User: The target is the ATP-dependent Clp protease adaptor ClpS from Actinophytocola sp.

Target sequence: MNTTWRVVILDDHVNSYAVVVYLLQTLCGMTLEHAVRFANDVHHRGSADVAVFPAQEEAERLVVAFQRRGLHATARRG

Starting nanobody, numbered sequentially along its chain: EVQLVESGGGLVQPGGSLRLSCAASDYLSNLLQVGWYRQAPGKGREFVAAITSAGITYYADSVKGRFTISRDNSKNTVYLQMNSLRAEDTAVYYCAANGLGLSLKIYWGQGTQVTVSS

Co-folded model of the target and the binder:
Amino acid sequence: MNTTWRVVILDDHVNSYAVVVYLLQTLCGMTLEHAVRFANDVHHRGSADVAVFPAQEEAERLVVAFQRRGLHATARRG
Amino acid sequence: EVQLVESGGGLVQPGGSLRLSCAASDYLSNLLQVGWYRQAPGKGREFVAAITSAGITYYADSVKGRFTISRDNSKNTVYLQMNSLRAEDTAVYYCAANGLGLSLKIYWGQGTQVTVSS
């Protein structure tokens, strides 16, 4: 079975748009253009998947990295 | 689309060493991370090691201190140096690369067999 683990970013209405874009660039390596489009998706849709991993522990490491910087993130099997 | 090709597997005695290679068809800096996973007969696939685009490394506890992951950006290749091999390291080893945001996908290689046997 090819189980994947998704990291989901949730819109929280607390963090500024610039902070979200910065974290996507620094934690995920997104280009500015990609990070801007992703942040817009989170805002308009309430949440969006930022990355997928084959192992739960990989997804959890990224979730913790976002959470330590005040962004709402979770890992879902998926 | 990213293609990954593993090499370096084989038969080795306990205590021996092997170096696996994973050649990528795209620049390593365009990937979130590249990792190694293994699957032994009758078991699920398990994480072994990963290296991020920034060069940060992660290891499963079972291999920490024995395995070293590294990358060579000029060759678009990730390596797994496996030392002090044990029978329980016997598995098919897979390389995988992670997609980002708008194109969420995990790209898998075909696998390379590592067999540790006296």

All structures and outcomes here are computational predictions, not measurements.

The first design makes Ala50Pro and Gly101Ala in the nanobody. Ala50 in CDR2 grazes target Glu58, while Gly101 in CDR3 brushes target Met30, His34, Asp49 and Val50. What happens?

Model: The modelled interface improves, making this the current lead. Pro50 still only grazes Glu58, but Ala101 packs against Val50. That small hydrophobic contact may explain the gain, though neither substitution is tested alone.

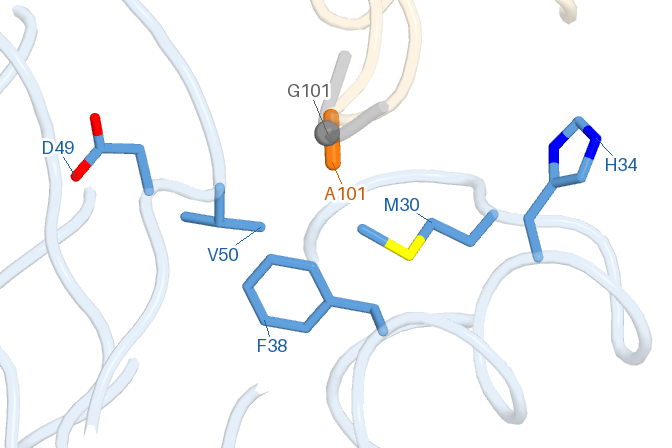
Gly101Ala, with the old residue gray, the new one orange, and target Met30, His34, Asp49 and Val50 blue. Each close-up shows one of several predicted models, with close polar atoms joined by dashes; the text goes by what most predictions agree on, which may be fewer bonds.

User: What about Ser53Asn and Tyr58Thr in CDR2? Ser53 lightly touches target Gly29, and Tyr58 rests against target Glu58 and Arg61.

Model: The modelled interface deteriorates, so the current lead stays. Asn53 gains nothing, and Thr58 keeps Arg61 but loses Glu58. The shorter reach may be a cost in this setting.

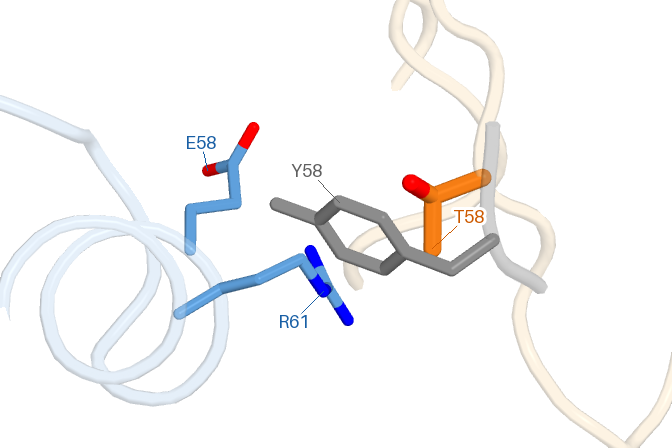
Tyr58Thr beside target Glu58 and Arg61.

User: Next are Leu32Tyr in CDR1, and Asn98Tyr and Leu104Tyr in CDR3. On the target, Leu32 contacts Cys28 and Phe53, Asn98 touches Phe53 and hydrogen-bonds to the Val52 backbone, and Leu104 lies along the strand from Asp49 to Val52.

Model: This design is dropped because the modelled interface deteriorates. Tyr32 has no stable contact, and Tyr104 bonds to the Asp49 backbone but leaves Val50. Tyr98 trades the Val52 bond for one to target Glu58, which binder Gln33 loses. The larger rings probably disturb the fit.

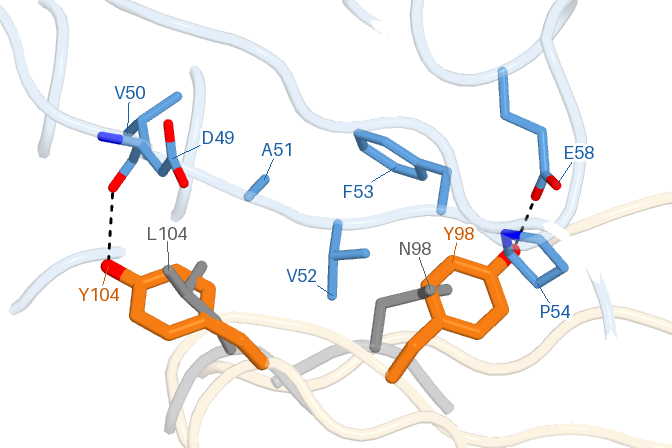
Leu104Tyr and Asn98Tyr with target Asp49 through Pro54 and Glu58.

User: How do Pro50Leu and Tyr58Ala fare? Pro50 skims target Glu58, and Tyr58 covers target Glu58 and Arg61.

Model: The modelled interface deteriorates sharply, and the current lead stands. No reliable pose emerges, so lost packing at 58 and crowding at 50 are only possibilities.

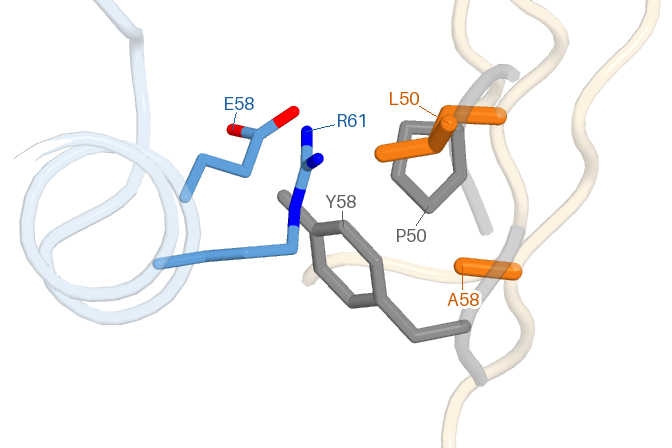
Tyr58Ala and Pro50Leu near target Glu58 and Arg61.

User: And Pro50Ala, Ser53Asn and Asn98Ser? Pro50 and Ser53 just reach target Glu58 and Gly29, respectively, while Asn98 engages the target's Val52 backbone and Phe53.

Model: Here the modelled interface improves, and all three enter the current lead. Ala50 still grazes Glu58, Ser98 preserves both contacts with a smaller side chain, and Asn53 hydrogen-bonds to the backbone of target Cys28. The new bond or an easier fit at 98 could be responsible.

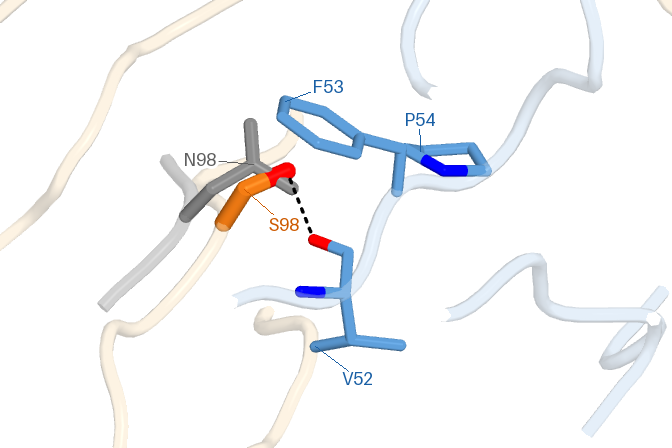
Asn98Ser beside target Val52, Phe53 and Pro54.

User: Consider Asn53Lys, Ser98Arg and Ile106Gln. Asn53 and Ser98 bond to the target backbone at Cys28 and Val52, and Ile106 in CDR3 sits against target Thr4, Val52, Phe53 and Pro54.

Model: The modelled interface deteriorates greatly, and none is kept. The nanobody cannot be placed with confidence. Long, charged side chains may not fit where short ones meet backbone, and glutamine brings a polar group to a largely hydrophobic patch.

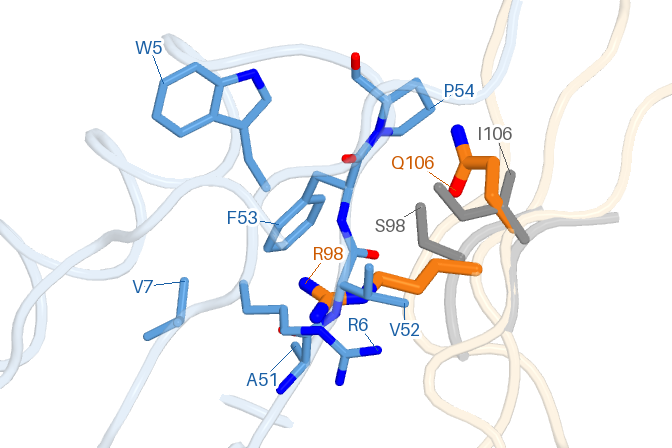
Ser98Arg and Ile106Gln laid onto the earlier pose, near target Ala51 through Pro54.

User: What of Asn53Asp with Ile106Ala, changing the residues at target Cys28 and the patch around Phe53?

Model: A large deterioration of the modelled interface leaves the current lead in place. There is no dependable pose, but aspartate's side chain cannot donate a hydrogen bond and alanine offers little packing surface, so either could hurt.

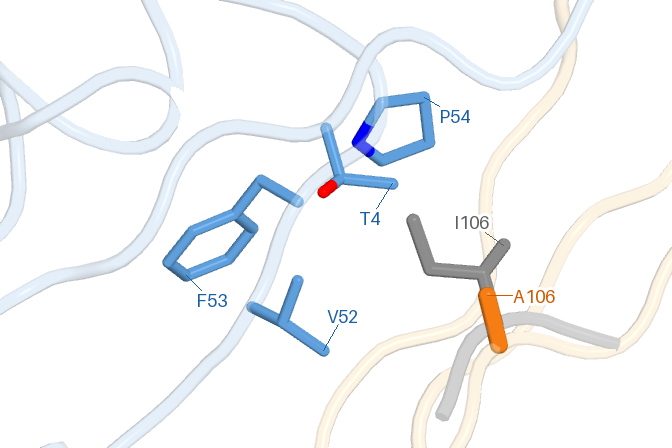
Ile106Ala laid onto the earlier pose, with target Thr4, Val52, Phe53 and Pro54.

User: And Asn53Ser with Ile106Ser, at those same contacts?

Model: Again the modelled interface deteriorates severely, and the design is set aside without a trustworthy pose. Earlier leads tolerate Ser53, so losing the hydrophobic Ile106 is the likelier cause.

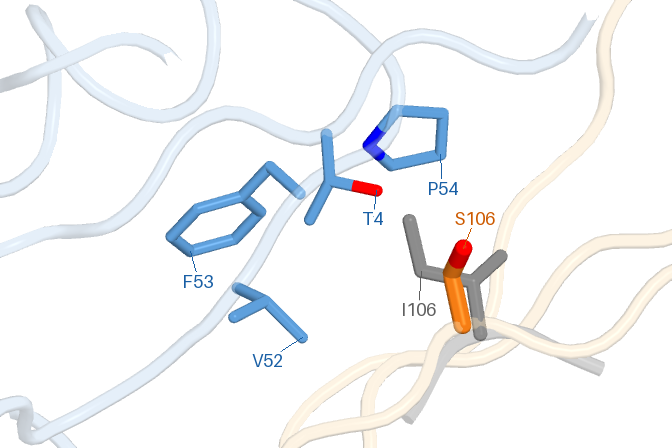
Ile106Ser with target Thr4, Val52, Phe53 and Pro54.

User: What follows from Gln33Gly, Leu102Ile and Leu104Phe? Gln33 in CDR1 touches target Phe53 and bonds to Glu58. In CDR3, Leu102 meets target His34, and Leu104 meets Asp49, Ala51 and Val52.

Model: The modelled interface deteriorates markedly, so the current lead holds. With the pose uncertain, the cause is too, although glycine removes the side chain that bonds to Glu58 and both leucine replacements alter the packing shape.

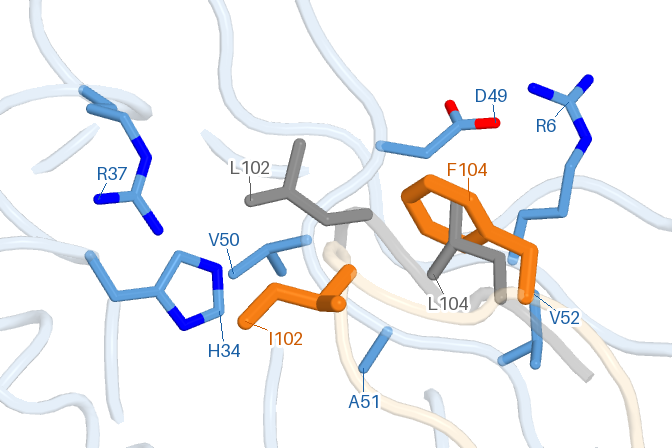
Leu104Phe and Leu102Ile near target His34 and Asp49 through Val52.

User: Take Leu32Phe, Ser98Asn and Leu104Phe. On the target, Leu32 touches Cys28 and Phe53, Ser98 engages Val52 and Phe53, and Leu104 covers Asp49, Ala51 and Val52.

Model: The modelled interface deteriorates steeply, and nothing carries forward. Phe32 keeps both partners, but Asn98 loses Phe53 and Phe104 loses Ala51. Binder Ala101 also gives up its contact with target Phe38 and its backbone bond to Val50. Added bulk may push CDR3 off the strand.

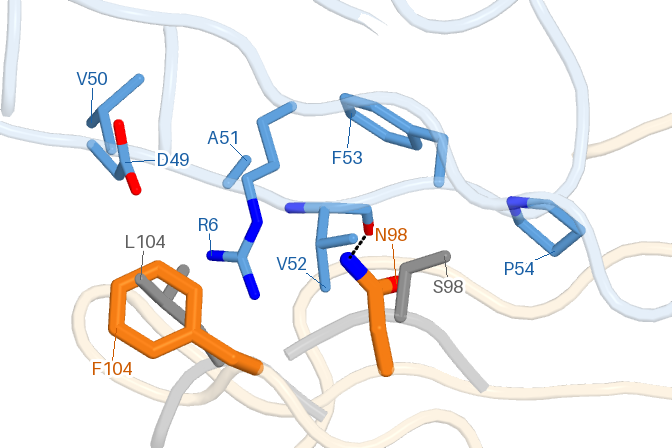
Leu104Phe and Ser98Asn along target Asp49 through Pro54.

User: How about Leu32Pro, Ser98Ile and Leu102Phe? Leu32 contacts target Cys28 and Phe53, Ser98 bonds to target Val52, and Leu102 leans on target His34.

Model: The current lead stays, as the modelled interface deteriorates heavily. No convincing pose is found. Isoleucine cannot make serine's side-chain hydrogen bond, and proline may distort CDR1, but the effects cannot be separated.

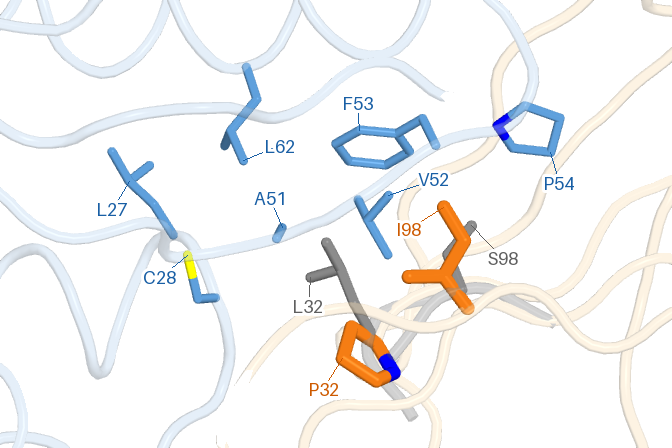
Ser98Ile and Leu32Pro laid onto the earlier pose, near target Cys28, Val52 and Phe53.

User: What do Ala54Val and Tyr58Thr do in CDR2? Ala54 has no persistent contact, and Tyr58 now packs only against target Arg61.

Model: The modelled interface improves, and this becomes the current lead. Val54 brushes target Thr26 and Gly29, Thr58 retains Arg61, and binder Leu100 gains packing against target Met30, His34 and Val50. Tyr58Thr also appears in a losing design, so the benefit may come from Val54 or depend on the surrounding sequence.

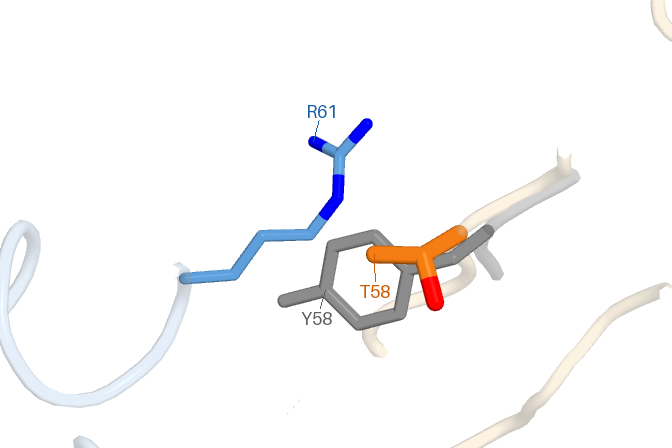
Tyr58Thr beside target Arg61.

User: Next come Thr58Val, Leu102Ile and Leu104Asp. The old residues contact target Arg61, His34 and the strand around Ala51, respectively.

Model: The modelled interface deteriorates substantially, and the design is discarded. Val58 and Ile102 keep their partners, but Asp104 only grazes target Arg6 and Val52. Despite some new packing elsewhere, binder Gly99 loses its backbone bond to Val52, and Leu100 loses target Cys28 and Val50. Replacing leucine with a negative charge near target Asp49 is the likeliest problem.

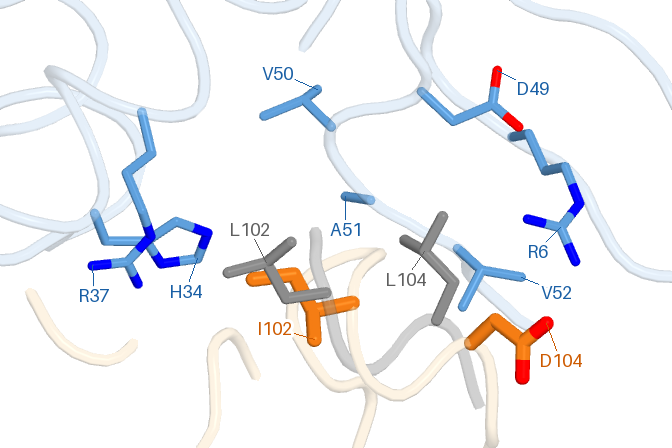
Leu104Asp and Leu102Ile with target Arg6, His34 and Asp49 through Val52.

User: And Leu100Tyr with Leu104Pro in CDR3? Leu100 touches target Cys28, Met30, His34 and Val50, while Leu104 touches Asp49, Ala51 and Val52.

Model: The modelled interface deteriorates, leaving the current lead unchanged. Pro104 keeps those partners, but Tyr100 retains only Met30 and His34. Binder Gly99 and Ala101 lose backbone hydrogen bonds to the target, suggesting that the ring or the rigid proline shifts the loop.

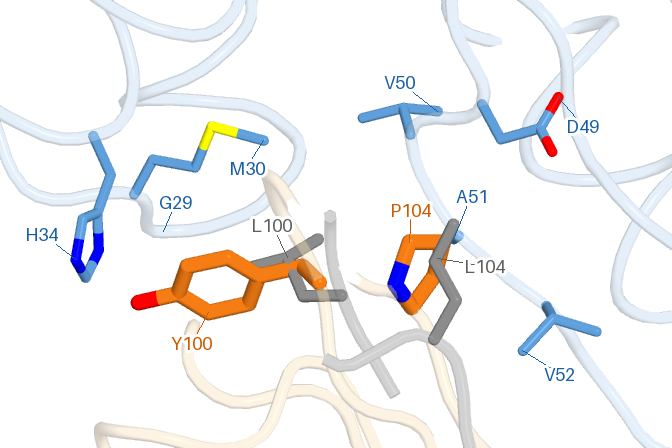
Leu100Tyr and Leu104Pro near target Met30, His34 and Asp49 through Val52.

User: What about Thr52Ser in CDR2, with Gly99Thr and Lys105Arg in CDR3? Thr52 has no stable contact, Gly99 bonds backbone to backbone with target Val52, and Lys105 skims that valine.

Model: With these, the modelled interface improves, and they join the current lead. Ser52 and Thr99 make no lasting contact, and Arg105 still skims Val52. Binder Leu32, Phe47 and Ala50 gain packing against target Ala51, Ala55 and Glu58, respectively, while Leu100 loses packing and positions 99 and 101 lose backbone bonds. These mixed changes do not clearly explain the gain.

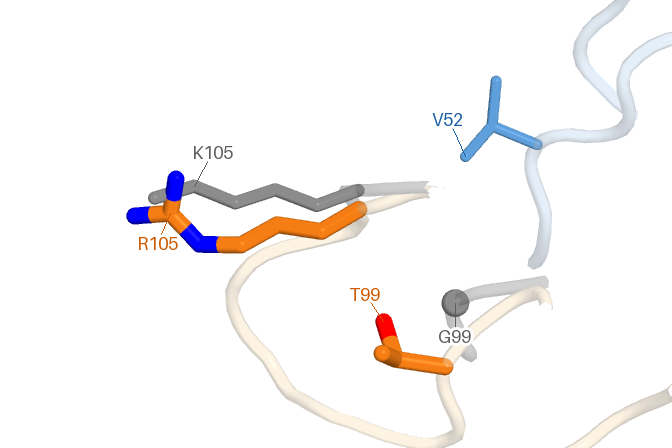
Gly99Thr and Lys105Arg beside target Val52.

User: How do Leu100Arg and Ala101Leu fare? Leu100 now only brushes target Cys28, Gly29, Met30 and His34, and Ala101 grazes His34.

Model: The modelled interface deteriorates sharply, so neither is kept. Arg100 bonds to the Gly29 backbone, and Leu101 still grazes His34. The contacts do not explain the drop, though added charge or bulk may contribute.

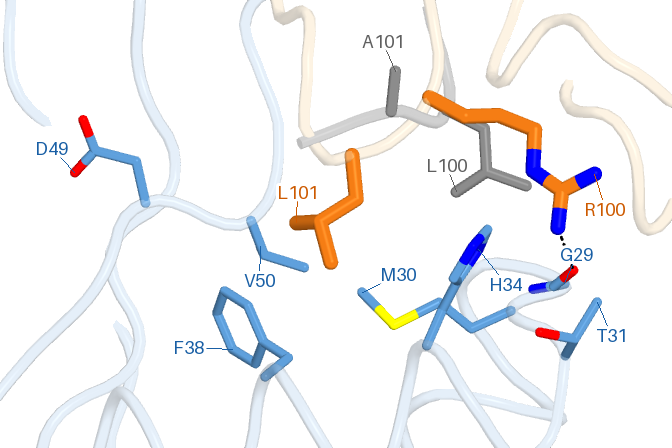
Leu100Arg and Ala101Leu near target Gly29, Met30 and His34.

User: Which design is best overall, and what does this target want from a binder?

Model: The best carries Thr52Ser, Ser53Asn, Ala54Val, Tyr58Thr, Asn98Ser, Gly99Thr, Gly101Ala and Lys105Arg. Its interface is confidently modelled and greatly improved over the start.

Final sequence: EVQLVESGGGLVQPGGSLRLSCAASDYLSNLLQVGWYRQAPGKGREFVAAISNVGITTYADSVKGRFTISRDNSKNTVYLQMNSLRAEDTAVYYCAASTLALSLRIYWGQGTQVTVSS

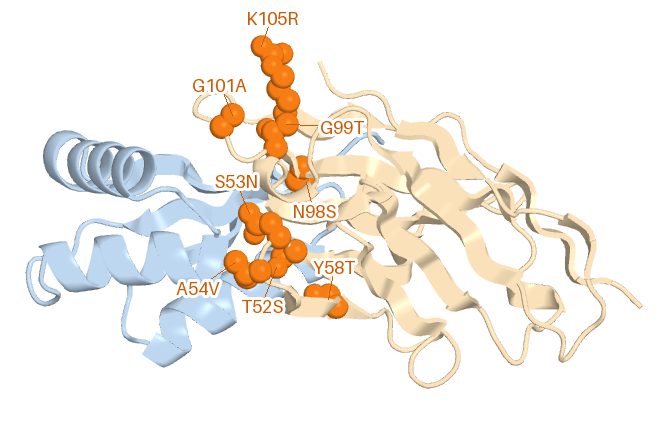
The final complex, with the target pale blue, the binder pale orange and side chains that differ from the start as orange spheres.

The predictions favor hydrophobic packing along target Asp49 through Pro54, supplied by binder Leu32, Leu104, Ile106 and framework Trp108, with Leu102 against target His34. On the target helix bearing Glu57, Glu58 and Arg61, binder Gln33 and framework Tyr37 hydrogen-bond to Glu58, while Phe47, Ala50, Ile56 and Thr58 add packing. Short polar side chains appear to suit binder positions 53 and 98, which bond to the target backbone at Cys28 and Val52, and binder Val54 adds a hydrophobic contact with target Leu27.

The predictions disfavor designs with small or polar residues at binder position 106, rings or a negative charge at 104, rings at 32, or bulky residues at 98, 100 and 101. Because every design combines substitutions, these preferences for individual positions remain inferences.